The target is a YCII-related domain-containing protein from Burkholderiales.

Target sequence: MRATGPTPPEAEAITAHFGYLQRLVGMGAVLMSGRTSALDERAFGLTLLRADTEAQALALMQADPVVARGVMRGELHPFRVELWSAQSPEEEL

Starting nanobody, numbered sequentially along the chain: QVQLQESGGGLVQAGGSLRLSCAVSGIIYSINAMYWYRQAPGKQRELVAIITRKGATLYADSAKGRFTISRDNTKNTVYLQMDNLKPEDTAVYYCNADYRGKDYWGQGTQVTVSS

Folding the sequences together gives this model.
Amino acid sequence: MRATGPTPPEAEAITAHFGYLQRLVGMGAVLMSGRTSALDERAFGLTLLRADTEAQALALMQADPVVARGVMRGELHPFRVELWSAQSPEEEL
Amino acid sequence: QVQLQESGGGLVQAGGSLRLSCAVSGIIYSINAMYWYRQAPGKQRELVAIITRKGATLYADSAKGRFTISRDNTKNTVYLQMDNLKPEDTAVYYCNADYRGKDYWGQGTQVTVSS
Repeated sequence: MRATGPTPPEAEAITAHFGYLQRLVGMGAVLMSGRTSALDERAFGLTLLRADTEAQALALMQADPVVARGVMRGELHPFRVELWSAQSPEEEL
Repeated sequence: QVQLQESGGGLVQAGGSLRLSCAVSGIIYSINAMYWYRQAPGKQRELVAIITRKGATLYADSAKGRFTISRDNTKNTVYLQMDNLKPEDTAVYYCNADYRGKDYWGQGTQVTVSS
């Protein structure tokens, strides 16, 4: 995504991306998702994905519209949650 | 024009099975993901199952172990096999597709499970 804003195809992919992640959150496969506040090429998203296998996780990531359409590059990293707060993040931030 | 058509609904006794189909027409490219939703009277529409182009599947807790989503990419058709049906599965079932950044919905098919 460019610092001056997305093109129309990129905007469509970003909209579909949110819908996709919302579905995965509702199904319990995404535990959290967010993005950095940067507005330039250093911006990235972080999604904590729960899957039964690494192959399933990869397939779920590759089906994300922003990944599938080449708007963003997805990278899969094995990760173990060591600590988790009982409190939800504040929405107003 | 992109169209989704559900079929396979009907009336079945508790413990029975049904197989729903969703045929997609009017497309040139592969569908990224297909979804089954259901909506019971007086309730919000809920997501039941997801299948991605690469074959990953996810299910709502209410469907796990009883429902199976699958697809035939050569026919652009997605299936929902529903086994051990319960009266609480009674709903209109909708298929939904993410195609080139837009959501497309079928008209729905009624599933009624009698006790």

All structures and binding effects described here are computed, not measured.

The predicted effect of N32S/A56H on the starting design is that binding gets weaker. The binder's N32 in CDR1 rests against target A63, and its A56 in CDR2 against target L60. The variant cannot be placed reliably on the target, so its contacts are unknown. Histidine may be too bulky beside L60, but either substitution could be responsible.

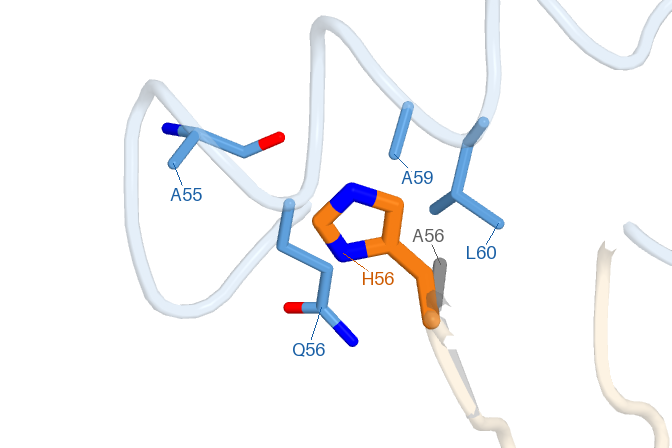
A56H near target Q56, A59 and L60, overlaid on the earlier pose, with the old side chain gray, the new one orange and target residues blue. Here and below, any dashes link polar atoms that lie close in one sampled model; the description keeps to bonds found in a majority of the models.

What L58A/N96A produces is weaker predicted binding. The binder's L58 lies across a hydrophobic patch formed by target M27, A29 and L60, while N96 in CDR3 hydrogen-bonds to target R23. Alanine offers less nonpolar surface than leucine and has no side-chain hydrogen bonding. No dependable pose emerges, and the two effects cannot be separated.

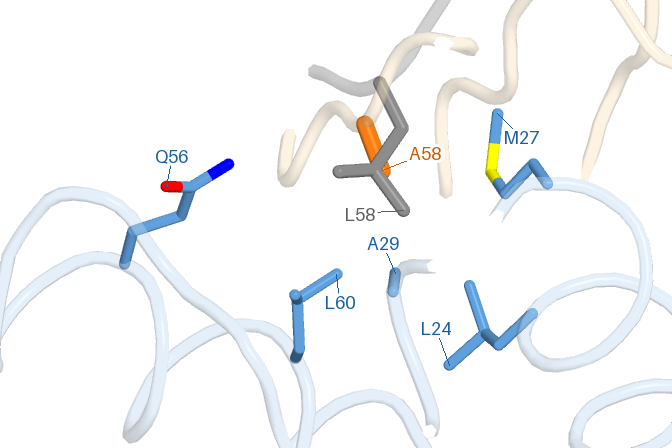
L58A beside target M27, A29 and L60.

With Y35F/T57V/L58F, predicted binding comes out weaker than for the starting design, and the pose is uncertain. The binder's Y35 leans against target R23, and T57 makes a backbone hydrogen bond to target Q56, which valine could in principle keep. Losing the tyrosine hydroxyl or fitting a rigid ring into L58's place might each carry a cost.

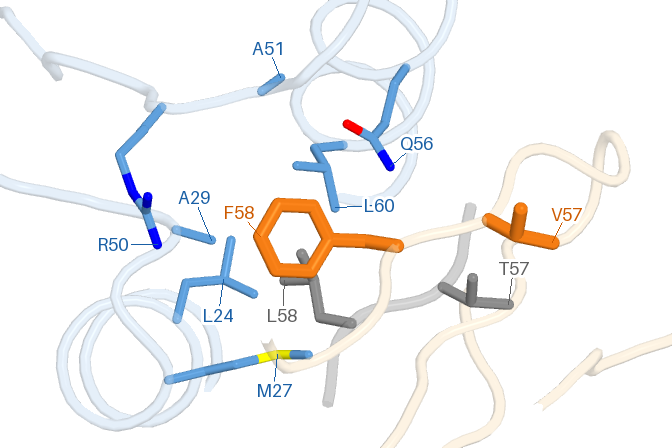
L58F and T57V near target M27, A29, Q56 and L60.

Computed scoring of D103S places it about level with the starting design, which remains the current lead. The binder's D103 forms a salt bridge with target R23, whereas serine only grazes it. The binder's D98 now takes up a salt bridge with R23, suggesting that another carboxylate can stand in.

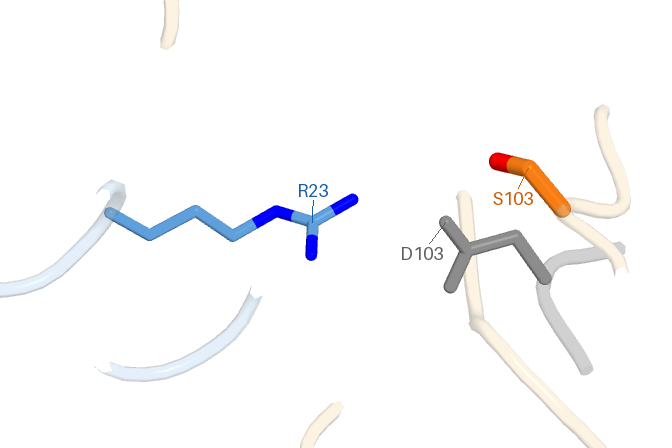
D103S beside target R23.

The expected effect of I50F/T52Y/G101K is that binding gets weaker. The binder's I50 sits against target R23 and M27, T52 meets A63, and G101 skims E12, A16 and R69. All the replacements are larger, so crowding could explain why the model finds no convincing pose.

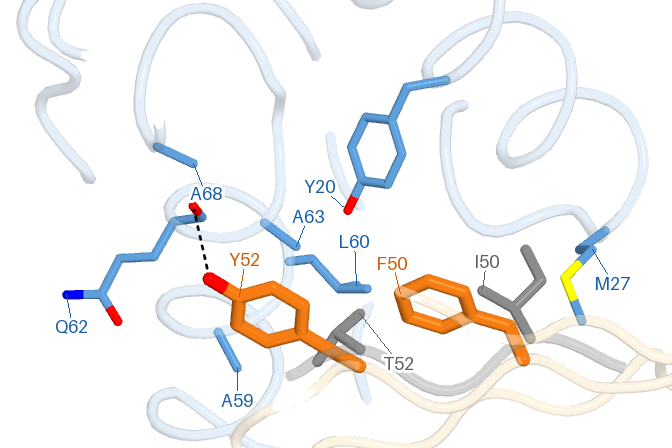
I50F and T52Y near target Y20, M27, L60 and A63.

What N32P/D98E produces is tighter predicted binding, and this variant becomes the current lead. The binder's D98 only brushes target A16 and P65. Glutamate, one methylene longer, settles against A16 and forms a salt bridge with target R69. P32 makes no consistent contact in place of N32's with A63. The added reach is a plausible explanation, though proline could also help by stiffening CDR1.

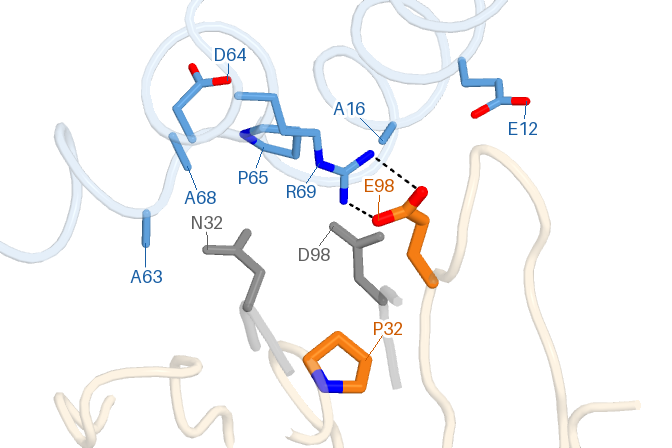
D98E and N32P near target A16, A63, P65 and R69.

With Y35R/L58Y, predicted binding comes out much weaker than for the current lead, with no reliable pose. Arginine puts a positive charge where the binder's Y35 meets the positive target R23. Tyrosine brings bulk and a hydroxyl to where L58 covers target M27 and A29. Either could be a poor match.

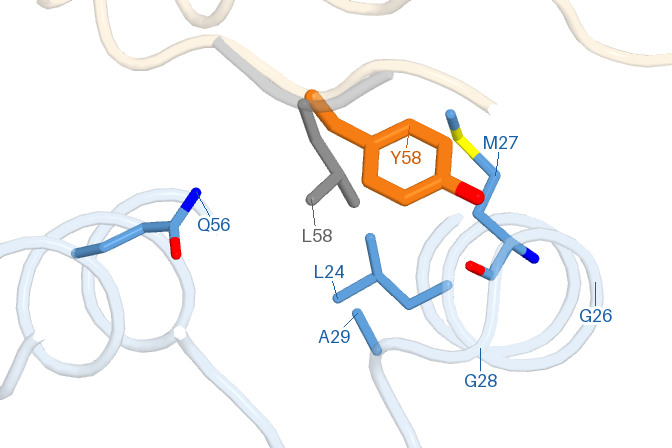
L58Y near target M27 and A29, overlaid on the earlier pose.

Computed scoring of N96W/E98L/D103E places it far below the current lead, and its placement is unresolved. Tryptophan replaces the binder's small hydrogen-bonding N96 beside target R23, leucine cannot keep E98's salt bridge with target R69, and glutamate lengthens R23's acidic partner at 103. Crowding and lost charge pairing may both contribute.

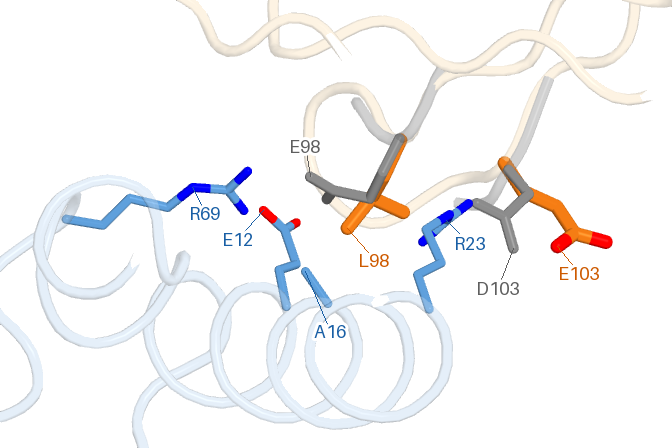
E98L and D103E near target A16, R23 and R69, overlaid on the earlier pose.

The predicted effect of Y35E/G101L/D103N is that binding gets much weaker. The binder gives up both the Y35 ring and the D103 charge beside target R23, while leucine replaces a glycine lying just within reach of target E12, T15 and R69. Without a trustworthy pose, there is no sign that E35 compensates by pairing with R23.

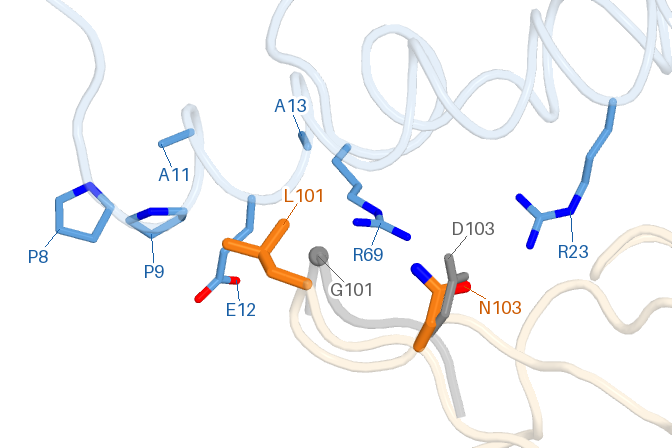
G101L and D103N near target E12, R23 and R69, overlaid on the earlier pose.

What Y59L/E98G produces is weaker predicted binding, in a different pose. The binder's Y59 has only a glancing contact with target M27, and leucine has no consistent one. Position 98 loses target A16 and R69 and ends up loosely near D52, T53 and Q56. The E98 salt bridge may therefore help orient this lead.

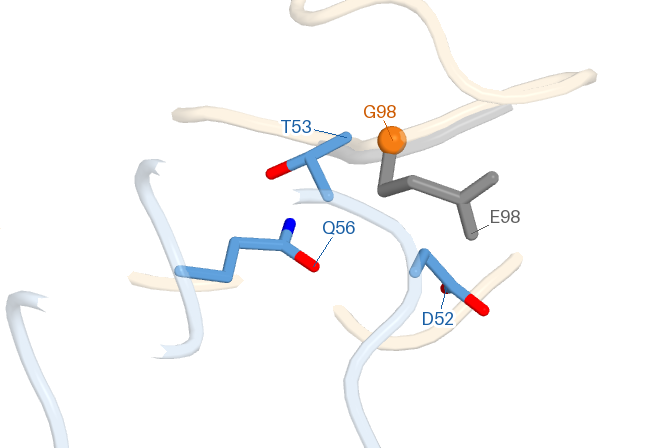
E98G near target D52, T53 and Q56, with the old binder overlaid on the new pose.

With Y59F/N96S/E98D, predicted binding comes out far weaker than for the current lead, and no clear pose is found. The binder loses a hydroxyl near target M27, and the side chains facing target R23 and R69 both shorten. Aspartate at 98 did not bridge to R69 in the starting design, so reach may matter, though this variant does not isolate it.

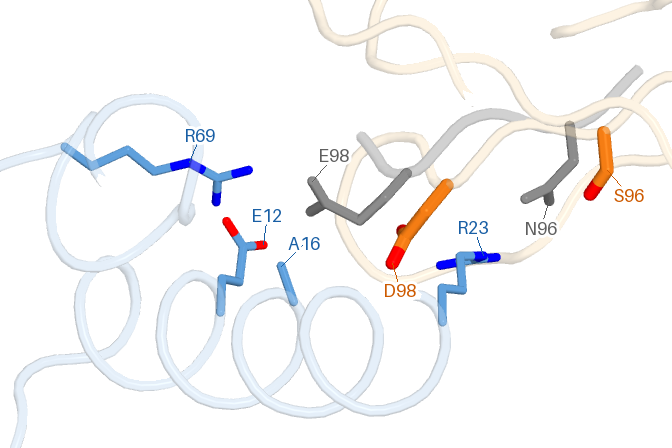
E98D and N96S near target A16, R23 and R69.

Computed scoring of Y35V/I50F places it far below the current lead. Valine removes the binder's aromatic face from target R23, and phenylalanine enlarges the residue touching target M27. The pose is again indeterminate. Both replacements are hydrophobic, which suggests that shape matters here as well as nonpolar character.

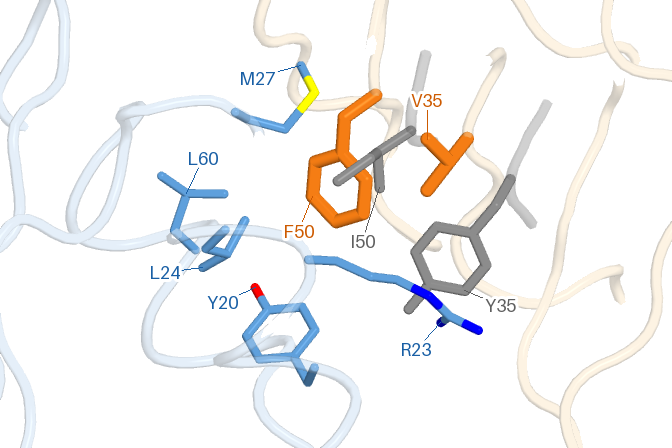
I50F and Y35V near target Y20, R23 and M27.

The modelled effect of I50T/T52N/Y59S is that binding gets much weaker. The binder's I50 and, more faintly, Y59 contact target M27, while T52 contacts A63. Smaller or more polar side chains would probably cover these nonpolar residues less well, but the model gives no firm pose to check.

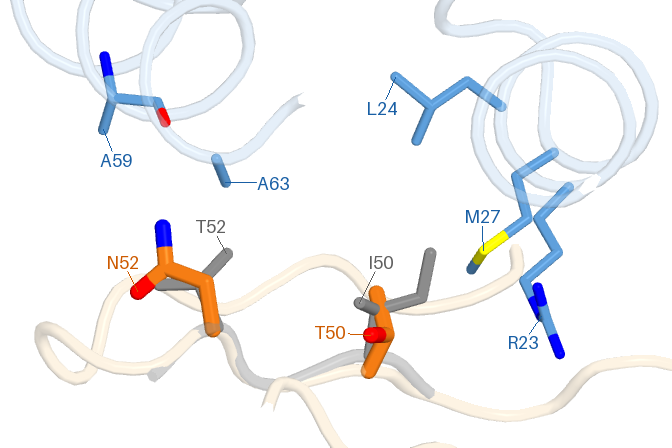
T52N and I50T near target M27 and A63, overlaid on the earlier pose.

What N96L produces is tighter predicted binding, making it the current lead. The binder's N96 hydrogen bond to target R23 disappears, and leucine only brushes that arginine, so the contacts do not explain the gain. The hydrogen bond is evidently dispensable, and the earlier losses with alanine, tryptophan or serine here cannot simply be blamed on removing it.

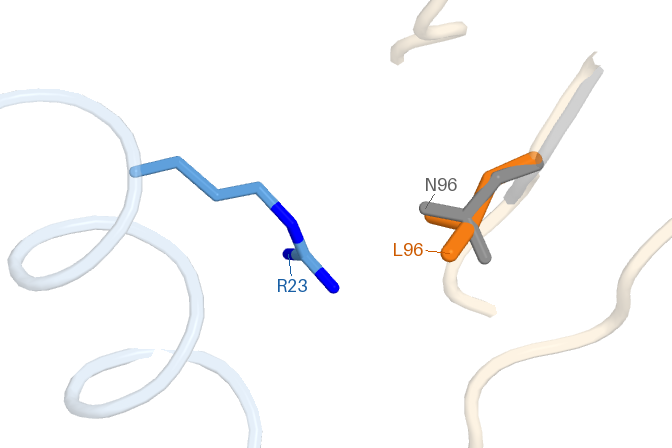
N96L beside target R23.

With G101L alone, predicted binding comes out much weaker than for the current lead. The binder's G101 lightly touches target E12, T15, A16 and R69, and the leucine variant has no credible pose. In this sequence, CDR3 may have trouble accommodating a side chain or giving up glycine's flexibility.

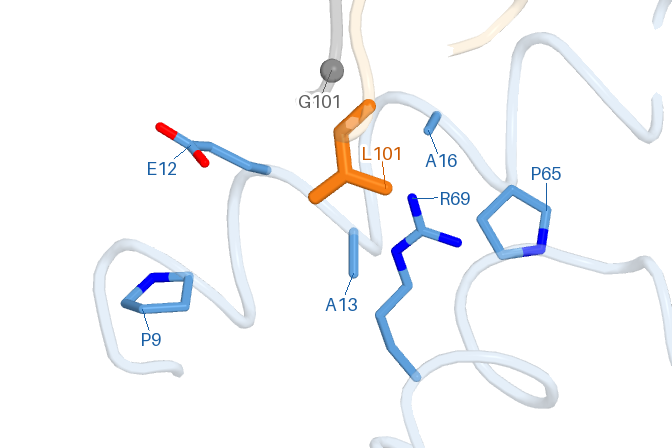
G101L near target E12, A16, P65 and R69.

Computed scoring of Y29E/K54A/G101L places it above the current lead, which it replaces. The binder's L101 now nestles against target E12, A13, A16, P65 and R69, where glycine made only faint contacts. A54 meets target A59, whereas K54 had no lasting contact, and position 29 has none before or after.

Elsewhere, the binder's P32 gains target A63 and A68, and Y35 gains a hydrogen bond to R23. E98 loses A16 and its R69 salt bridge, and the binder's R100 loses a salt bridge with E12. Since G101L alone was predicted to be harmful, Y29E, K54A or both apparently allow an arrangement in which leucine fits.

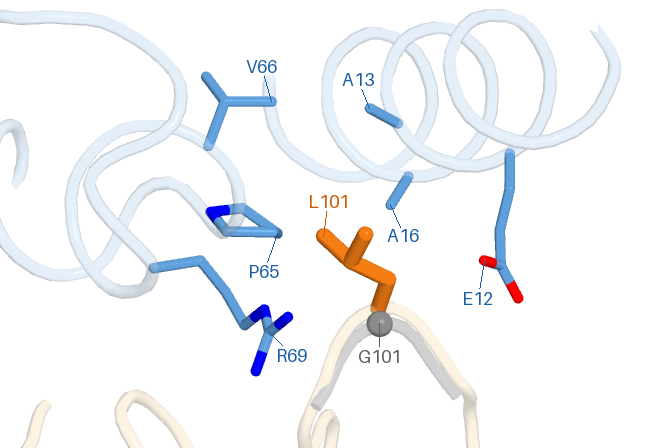
G101L among target E12, A13, A16, P65 and R69, with the old binder overlaid on the new pose.

The predicted effect of A33K/Y35E/T52R is that binding gets much weaker, with no dependable pose. Long, charged side chains replace the binder's A33 and T52, which respectively skim and rest against the small, nonpolar target A63. Glutamate removes Y35's ring and hydroxyl from target R23. Any of these could disturb the fit.

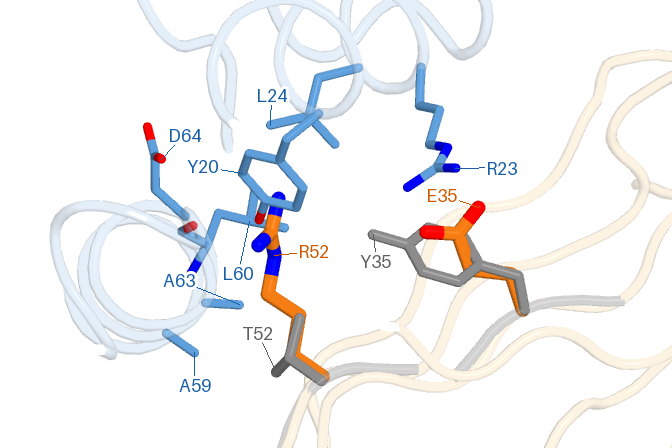
T52R and Y35E near target R23, L60 and A63, overlaid on the earlier pose.

The best design overall carries Y29E/N32P/K54A/N96L/D98E/G101L. It is predicted to bind far better than the starting design, with moderate confidence in its interface.

Final sequence: QVQLQESGGGLVQAGGSLRLSCAVSGIIESIPAMYWYRQAPGKQRELVAIITRAGATLYADSAKGRFTISRDNTKNTVYLQMDNLKPEDTAVYYCLAEYRLKDYWGQGTQVTVSS

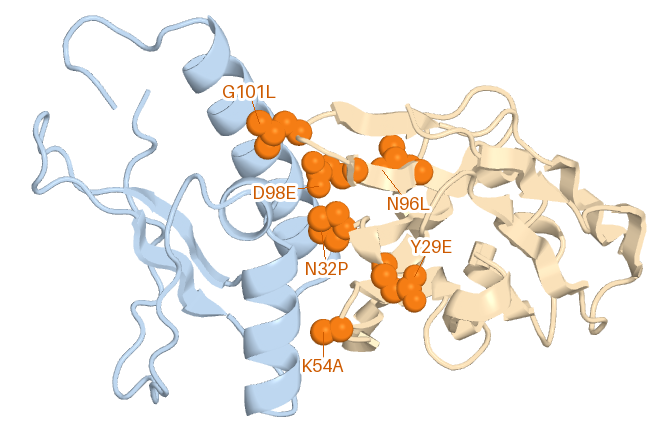
The final complex, with the target pale blue, the binder pale orange and side chains that differ from the start as orange spheres.

The predictions favor a binder that surrounds target R23, with hydrogen bonds from Y35 and framework Y37, nonpolar contact from framework L47, and a carboxylate such as D103. Position 96 does better as leucine than as asparagine. The patch at target M27, A29 and L60 appears to suit the aliphatic side chains at binder positions 47, 50, 56 and 58, with T57's backbone bonded to target Q56. Compact residues, the binder's P32, T52 and A54, fit against target A59, A63 and A68.

Around target E12, A13, A16, P65 and R69, the predictions favor leucine at binder position 101, but only in the variant that also carries Y29E/K54A. There the binder's K102 pairs with E12 and E98 rests against P65, while R100 lies close to the like-charged R69, a possible liability.

They argue against replacing the binder's Y35, I50 or L58, putting large or charged residues opposite target A63, or stripping carboxylates from CDR3 without a stand-in. These cautions come from combined substitutions, so they remain tentative for any single position.